Design review of a minibinder against a gammaproteobacterial integrase domain-containing protein

The target was an integrase domain-containing protein from Gammaproteobacteria, possibly a single domain of it.

Target sequence: SGASRNGTRRAISPEHYEKVMEKARAQDAGLAAALEIARLMGLRSQEAVQSSQSLKTWLKAIERGETRLKVVFGTKGGRPRYTTILDTNAVRKALENALPVAKQRNGKLIDKPDLKT

Starting binder sequence: MKKIEKLEEKFEKKKEEAKKYREENNKENKADAKAKFGDFVDELLEAIAESEDDEEIEKLLKLLFKALILFPLFFNQ

Predicted structure:
Amino acid sequence: SGASRNGTRRAISPEHYEKVMEKARAQDAGLAAALEIARLMGLRSQEAVQSSQSLKTWLKAIERGETRLKVVFGTKGGRPRYTTILDTNAVRKALENALPVAKQRNGKLIDKPDLKT
Amino acid sequence: MKKIEKLEEKFEKKKEEAKKYREENNKENKADAKAKFGDFVDELLEAIAESEDDEEIEKLLKLLFKALILFPLFFNQ
Repeated sequence: SGASRNGTRRAISPEHYEKVMEKARAQDAGLAAALEIARLMGLRSQEAVQSSQSLKTWLKAIERGETRLKVVFGTKGGRPRYTTILDTNAVRKALENALPVAKQRNGKLIDKPDLKT
Repeated sequence: MKKIEKLEEKFEKKKEEAKKYREENNKENKADAKAKFGDFVDELLEAIAESEDDEEIEKLLKLLFKALILFPLFFNQ
């Protein structure tokens, strides 16, 4: 964000993050997985949620030693973009944890559309 | 007005905007509506990061969940 360079990107304290994640896990495992992926990979939440189909592709790229991963789904302008991962081991673990959740939900991290709009 | 109530109201407005885009099936409006809906999702995340109230965080997470469920339904790619 060019307009707001105040340091909100520093995000939250480890204690606050854990509180948020515990509440997210209690609500929905897919939501928690998406939020963790978003934080670790520098994604917007909608990118993480819509990237359920990219989980295996990203794991394979990490196995090849790649540190730039292509984000295809959920991008603001609809265009693919690359994100650079800084902590490859943490990202790998987050992706590995997310994969079984998506597998149980027909490839979707979040698949409970119980909202009647 | 409390922050959560403002965000709930904004969510309803964003939802109505997204429904209108779908009815009109306009590509330029689709891209604009998608960008604005994504910005709203980011706003929810900032509110969650800034909140020190456990009940507020839980309500914001529920709102975020609803938004993330609706996002692909409105803007399927």

All structures and effects here are computational, with each verdict resting on a prediction rather than an assay.

The first mutant, p.Asp39Ile + p.Ile48Val, was predicted to impair binding relative to the starting design, which remained the incumbent. Asp39, in the binder's second helix, had formed salt bridges with target Arg44 and Lys76, whereas uncharged isoleucine found no steady partner. Val48 still packed on target Val20, but the pose shifted, its backbone hydrogen bond moved from target His16 to Lys23, and binder Asp42 also lost Arg44.

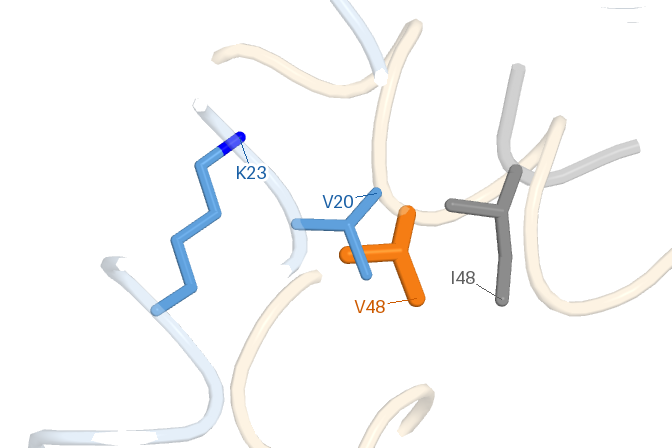
Binder p.Ile48Val near target Val20 and Lys23, with the old side chain gray, the new one orange and target residues blue. In every panel, a dashed line is a polar contact in that particular model; the discussion ignores those that don't recur across predictions.

The pair p.Lys34Ser + p.Phe71Leu was predicted to be neutral and was not kept. Binder position 34 only grazed the target with either side chain. In the third helix, Phe71 had lain against target Gln46 and Gln50, and the smaller leucine kept only Gln46, suggesting that the Gln50 contact was dispensable in this pairing.

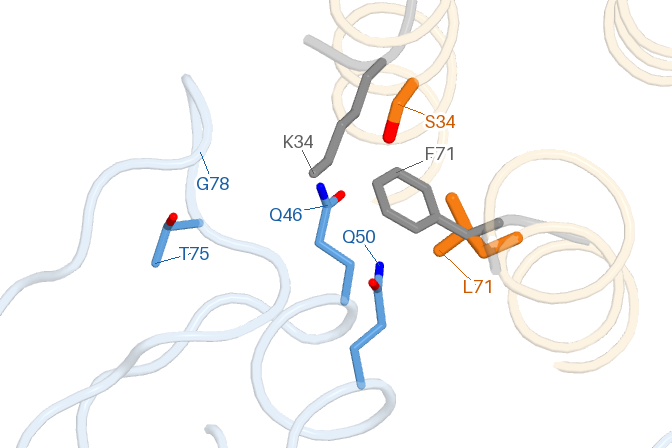
Binder p.Phe71Leu and p.Lys34Ser with target Gln46, Gln50, Thr75 and Gly78.

With p.Ile57Asp + p.Phe65Arg, predicted binding was essentially unchanged, and the incumbent stayed. Both changes put charges in the third helix. Asp57 added a salt bridge to the existing packing on target Lys23, while Arg65 paired with target Asp28 but gave up phenylalanine's contact with Leu31. The pose shifted and binder Asp54 lost target Lys19, so gains and losses may have cancelled.

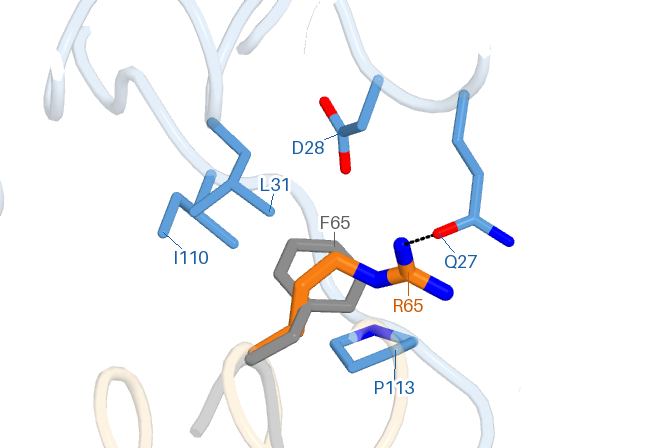
Binder p.Phe65Arg among target Gln27, Asp28, Leu31, Ile110 and Pro113.

The single change p.Leu61Thr was predicted to diminish binding and was dropped. Leu61, midway along the third helix, had packed on target Val20, Lys23 and Ala24, with a backbone hydrogen bond to Gln27. Threonine retained only Lys23 and was probably too short and polar for this largely nonpolar patch.

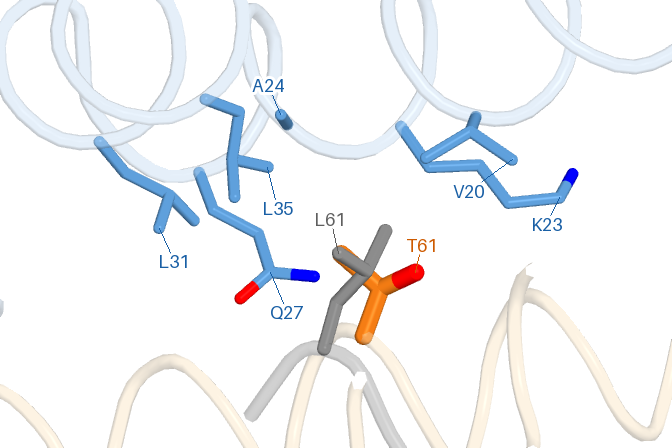
Binder p.Leu61Thr facing target Val20, Lys23, Ala24, Gln27, Leu31 and Leu35.

The mutant p.Ile57Gln + p.Leu68Ala was predicted to be strongly deleterious and was discarded. Ile57 had rested on target Lys23, and Leu68 on target Ser45, Gln46, Val49 and Ile110. The mutant could not be placed reliably, so its contacts were unknown. Alanine could plausibly have left a cavity, but the two effects could not be separated.

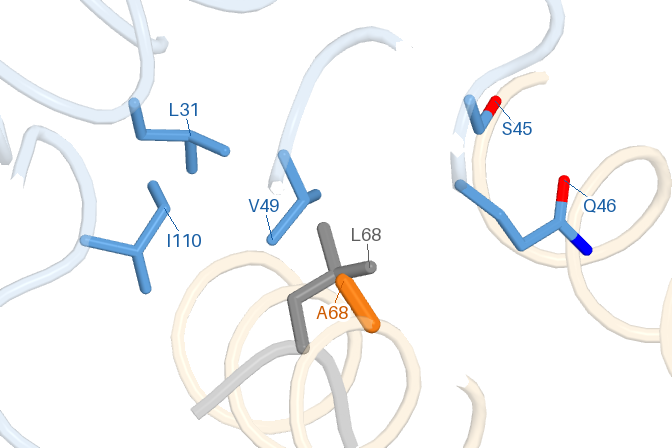
Binder p.Leu68Ala with target Leu31, Ser45, Gln46, Val49 and Ile110.

For p.Ala35Arg, the prediction was sharply impaired binding, and the incumbent held. Ala35, in the second helix, had sat just within reach of target Arg44 and Lys76. No dependable arrangement emerged with arginine, whose length and positive charge may have been incompatible with those basic neighbors.

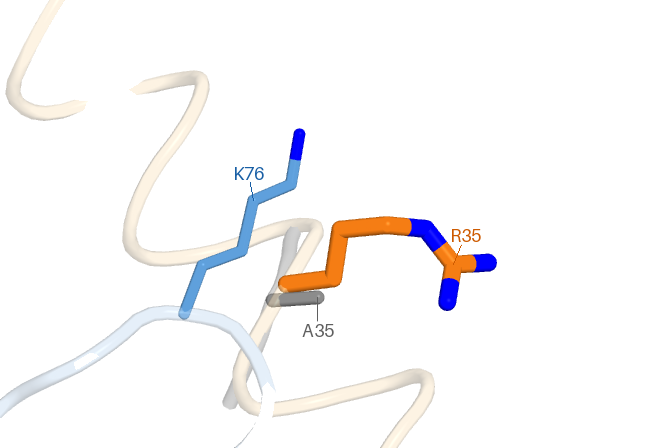
Binder p.Ala35Arg near target Lys76, with the mutant laid onto the earlier design's pose.

Combining p.Ile69Leu + p.Leu73Ala was predicted to leave binding about the same, and neither was adopted. Near the binder's C-terminus, Leu69 kept target Ile110 and exchanged Lys112 for Asp111, while Ala73 lost a faint contact with target Pro113. Binder Asp39 and Asp42 both let go of target Arg44, perhaps offset by new contacts such as binder Val41 on target Ser45.

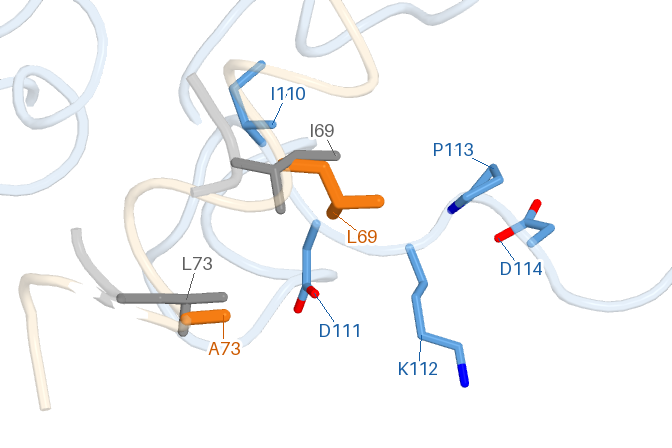
Binder p.Ile69Leu and p.Leu73Ala beside target Ile110, Asp111, Lys112, Pro113 and Asp114.

The charge reversal p.Glu58Arg was predicted to diminish binding greatly and was rejected. Glu58, in the third helix, had packed against target Lys23 and formed a salt bridge with it. Arginine lay on target Gln27 instead, in a shifted pose that also broke the salt bridges to target Arg44. Replacing attraction to Lys23 with repulsion was the likely cause.

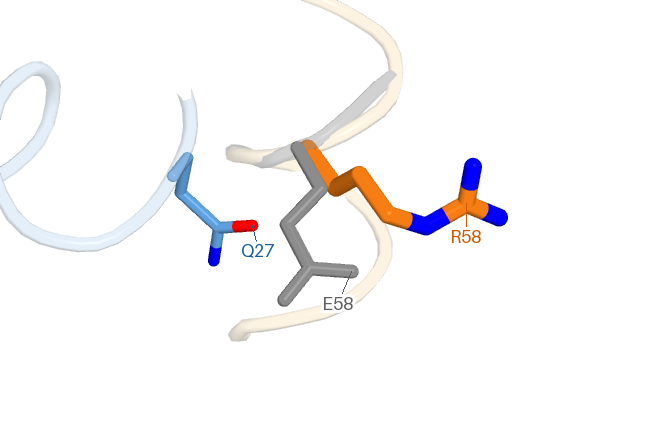
Binder p.Glu58Arg near target Gln27, with the old binder laid onto the new pose.

A deleterious effect was predicted for p.Ala35Gln + p.Leu61Met, leaving the incumbent in place. Gln35 made no lasting contact. Met61 covered leucine's patch and extended to target Leu31 and Leu35, but binder Glu58 lost target Lys23 and binder Asp39 lost target Arg44. Wider packing may not have compensated for those salt bridges, although either change could have been responsible.

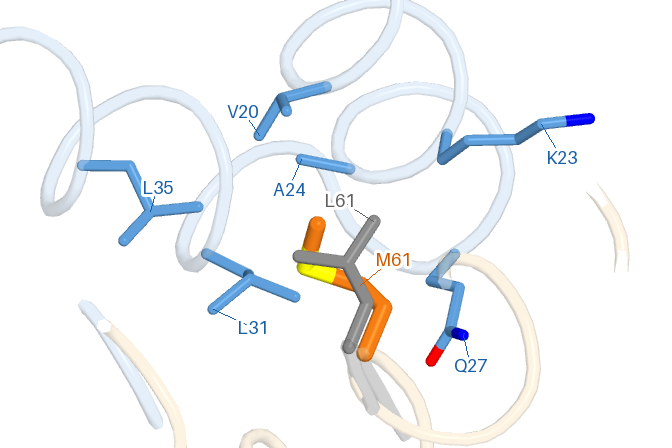
Binder p.Leu61Met among target Val20, Lys23, Ala24, Gln27, Leu31 and Leu35.

The change p.Glu52Asp was predicted to be neutral and was not retained. In the loop between the binder's second and third helices, either acid merely brushed target Lys19, so shortening the side chain apparently mattered little.

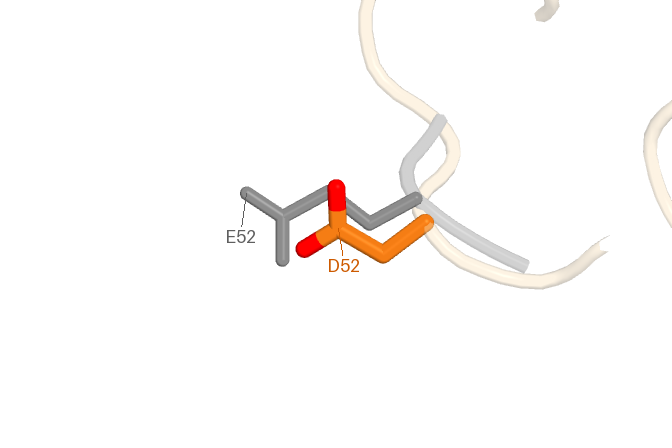
Binder p.Glu52Asp, with no target residue close enough to be drawn.

On its own, p.Ile48Val was predicted to improve binding, and this mutant became the incumbent. Like isoleucine, valine packed on target Val20 and made a backbone hydrogen bond to His16, so the contacts did not explain the gain. The result did suggest that removing binder Asp39 had caused the first mutant's predicted loss.

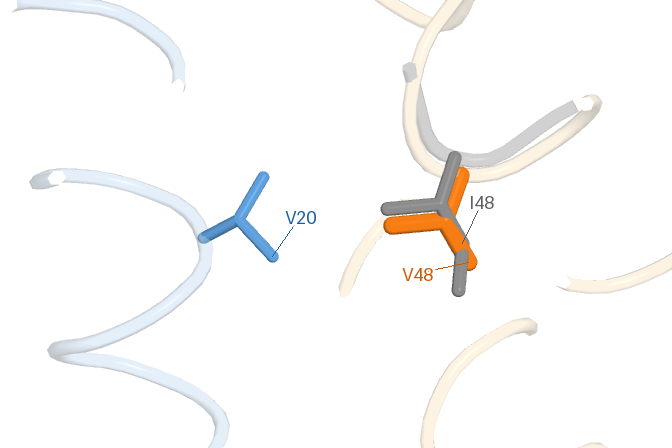
Binder p.Ile48Val against target Val20.

Built on that design, p.Leu45Phe + p.Leu70Arg was predicted to impair binding and was set aside. In the second helix, Phe45 turned light contacts with target Leu35 and Ser45 into packing. In the third, Arg70 traded a marginal contact with target Leu115 for a hydrogen bond to the Thr117 backbone. However, binder Gly38, Ala49 and Leu68 lost target Arg44, Ile12 and Ser45, respectively, suggesting that the added bulk disturbed the surrounding fit.

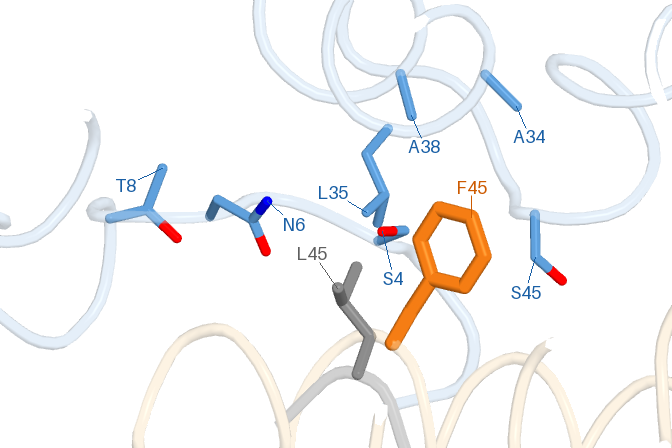
Binder p.Leu45Phe with target Ser4, Asn6, Thr8, Ala34, Leu35, Ala38 and Ser45.

The mutant p.Leu61Val was predicted to be deleterious and went no further. Valine packed on target Lys23 and Ala24 but fell short of Val20, and binder Glu58 lost its salt bridge to Lys23. Together with threonine, this suggested that a short, beta-branched side chain fitted poorly here even when nonpolar.

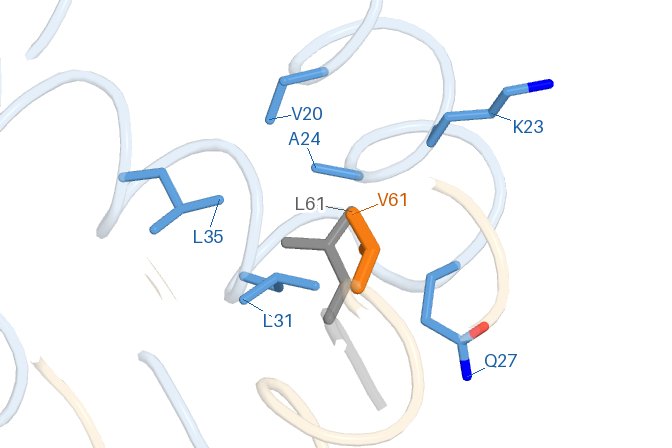
Binder p.Leu61Val facing target Val20, Lys23, Ala24, Gln27, Leu31 and Leu35.

Introducing p.Ile57Thr was predicted to diminish binding, so the incumbent stood. Threonine still packed on target Lys23, but the pose moved, separating binder Asp39 from target Lys76 and binder Ala49 from target Ile12 and His16. Reduced nonpolar surface may have mattered, although the aspartate tolerated earlier in a pair, with its salt bridge, showed that polarity was not excluded.

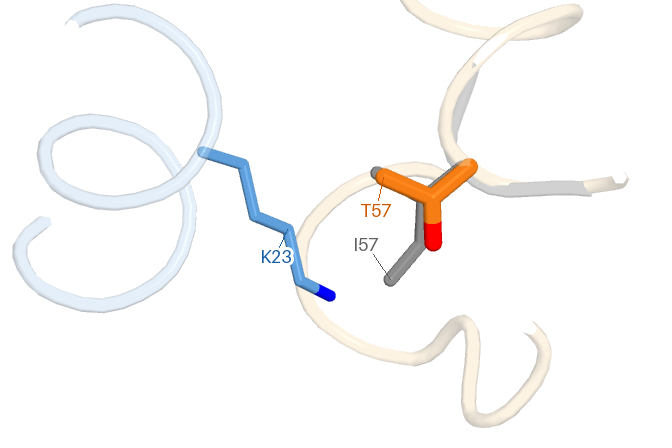
Binder p.Ile57Thr near target Lys23, with the old binder laid onto the new pose.

For p.Lys62Arg + p.Leu68Ile, the predicted effect was deleterious, and both changes were dropped. In the third helix, Arg62 kept the packing on target Gln27 but not the backbone hydrogen bond. Ile68 held target Val49 and Ile110 while losing Ser45 and Gln46. Leucine's shape may have suited this site better, though the pairing left the cause open.

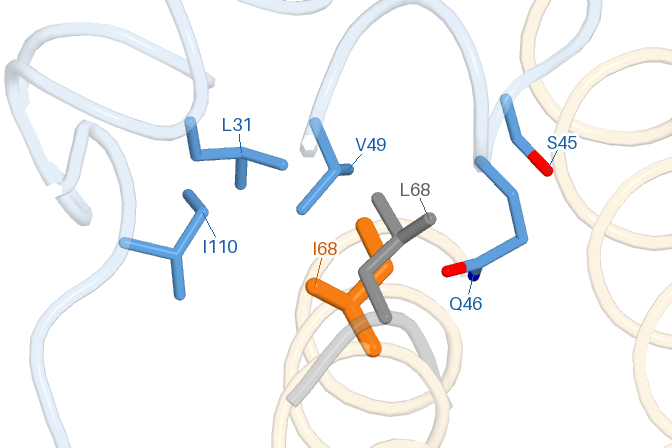
Binder p.Leu68Ile with target Leu31, Ser45, Gln46, Val49 and Ile110.

Little difference in binding was predicted for p.Ala49Arg + p.Glu50Arg, and the incumbent was kept. At the end of the second helix, Arg49 preserved alanine's packing on target Ile12 and its backbone hydrogen bond to His16. Arg50 only skimmed target Thr8, where glutamate had had no steady partner. This edge seemed to have room for long, positive side chains.

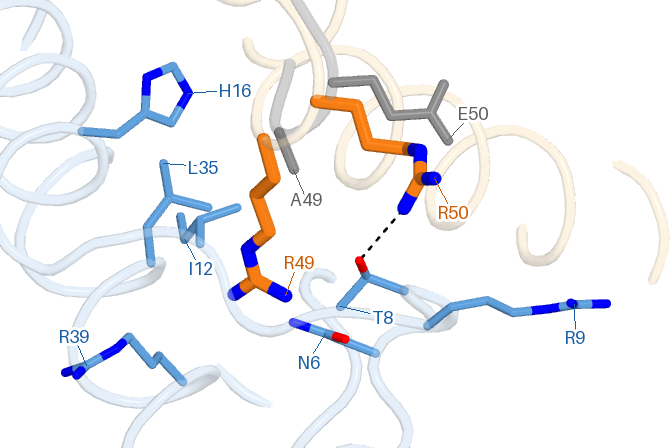
Binder p.Ala49Arg and p.Glu50Arg near target Asn6, Thr8, Arg9, Ile12, His16, Leu35 and Arg39.

The pair p.Ala49Leu + p.Phe65His was predicted to boost binding, and both changes entered the incumbent. Leu49 kept target Ile12 and His16 and also reached Val20, extending the nonpolar packing. His65 retained target Asp28, Leu31 and Ile110 but lost Pro113, and its polar ring may have suited a site bordered by an acid. Neither change was tested alone, so the credit belonged to the pair.

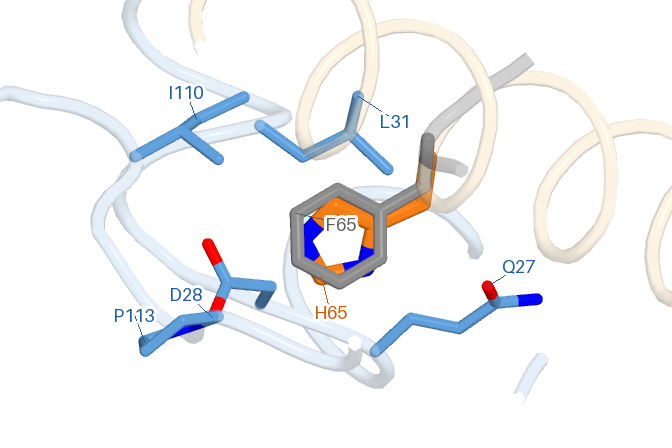
Binder p.Phe65His among target Gln27, Asp28, Leu31, Ile110 and Pro113.

Against this incumbent, p.Ala35Asn was predicted to be neutral and was not taken up. Asparagine packed on target Lys76, which alanine had only grazed. Being shorter than glutamine or arginine, and uncharged, it may have fitted more easily beside the target's basic residues.

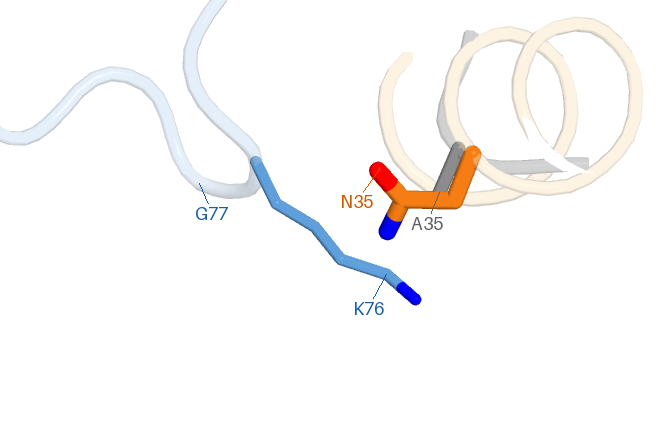
Binder p.Ala35Asn beside target Lys76 and Gly77.

With p.Ile57Tyr, binding was predicted to stay level, and the incumbent remained. Isoleucine had packed on target Val20 and Lys23, and the larger ring added His16 and Lys19. Binder Val48 meanwhile lost target Val20 and binder Leu49 lost target Ile12, so tyrosine appeared to redistribute the packing without a net gain.

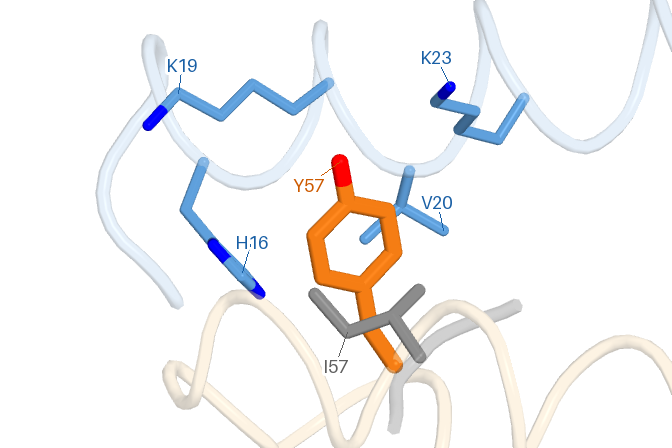
Binder p.Ile57Tyr against target His16, Lys19, Val20 and Lys23.

The best design carried p.Ile48Val + p.Ala49Leu + p.Phe65His. It was predicted to bind far better than the starting design, with a confidently modelled interface.

Final binder sequence: MKKIEKLEEKFEKKKEEAKKYREENNKENKADAKAKFGDFVDELLEAVLESEDDEEIEKLLKLLHKALILFPLFFNQ

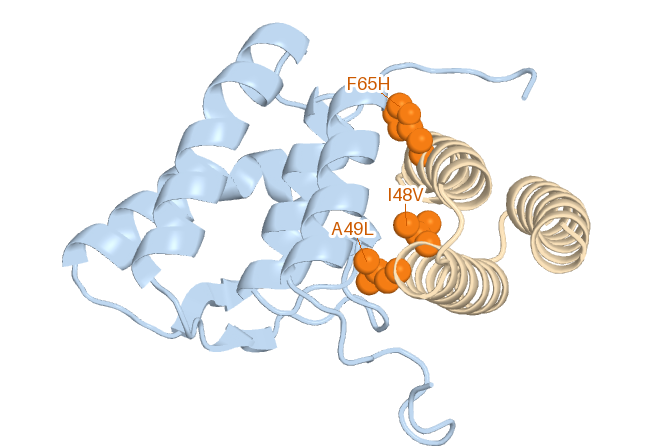
The final complex, with the target pale blue, the binder pale orange and the side chains that differ from the start as orange spheres.

Overall, the predictions favored a binder whose second and third helices combined fitted nonpolar side chains with acids facing the target's basic residues. Binder Asp39 and Asp42 met target Arg44, with Asp39 also reaching Lys76. Binder Asp54 and Glu58 met target Lys23, with Asp54 also reaching Lys19. The favored packing placed binder Val48, Leu49 and Ile57 around target Val20, binder Leu61 on target Lys23 and Ala24, and binder Leu68 on target Ser45, Gln46, Val49 and Ile110. Histidine at binder position 65, against target Asp28, Leu31 and Ile110, was favored in combination with Leu49.

The predictions argued against arginine at binder positions 35 and 58, threonine at 57, and threonine or valine at 61. On the weaker evidence of paired changes, they also discouraged replacing Asp39 or Leu68. Binder positions 34, 50, 52, 69, 71 and 73 tolerated the changes tried, and additional contacts brought no predicted benefit when established ones were lost elsewhere.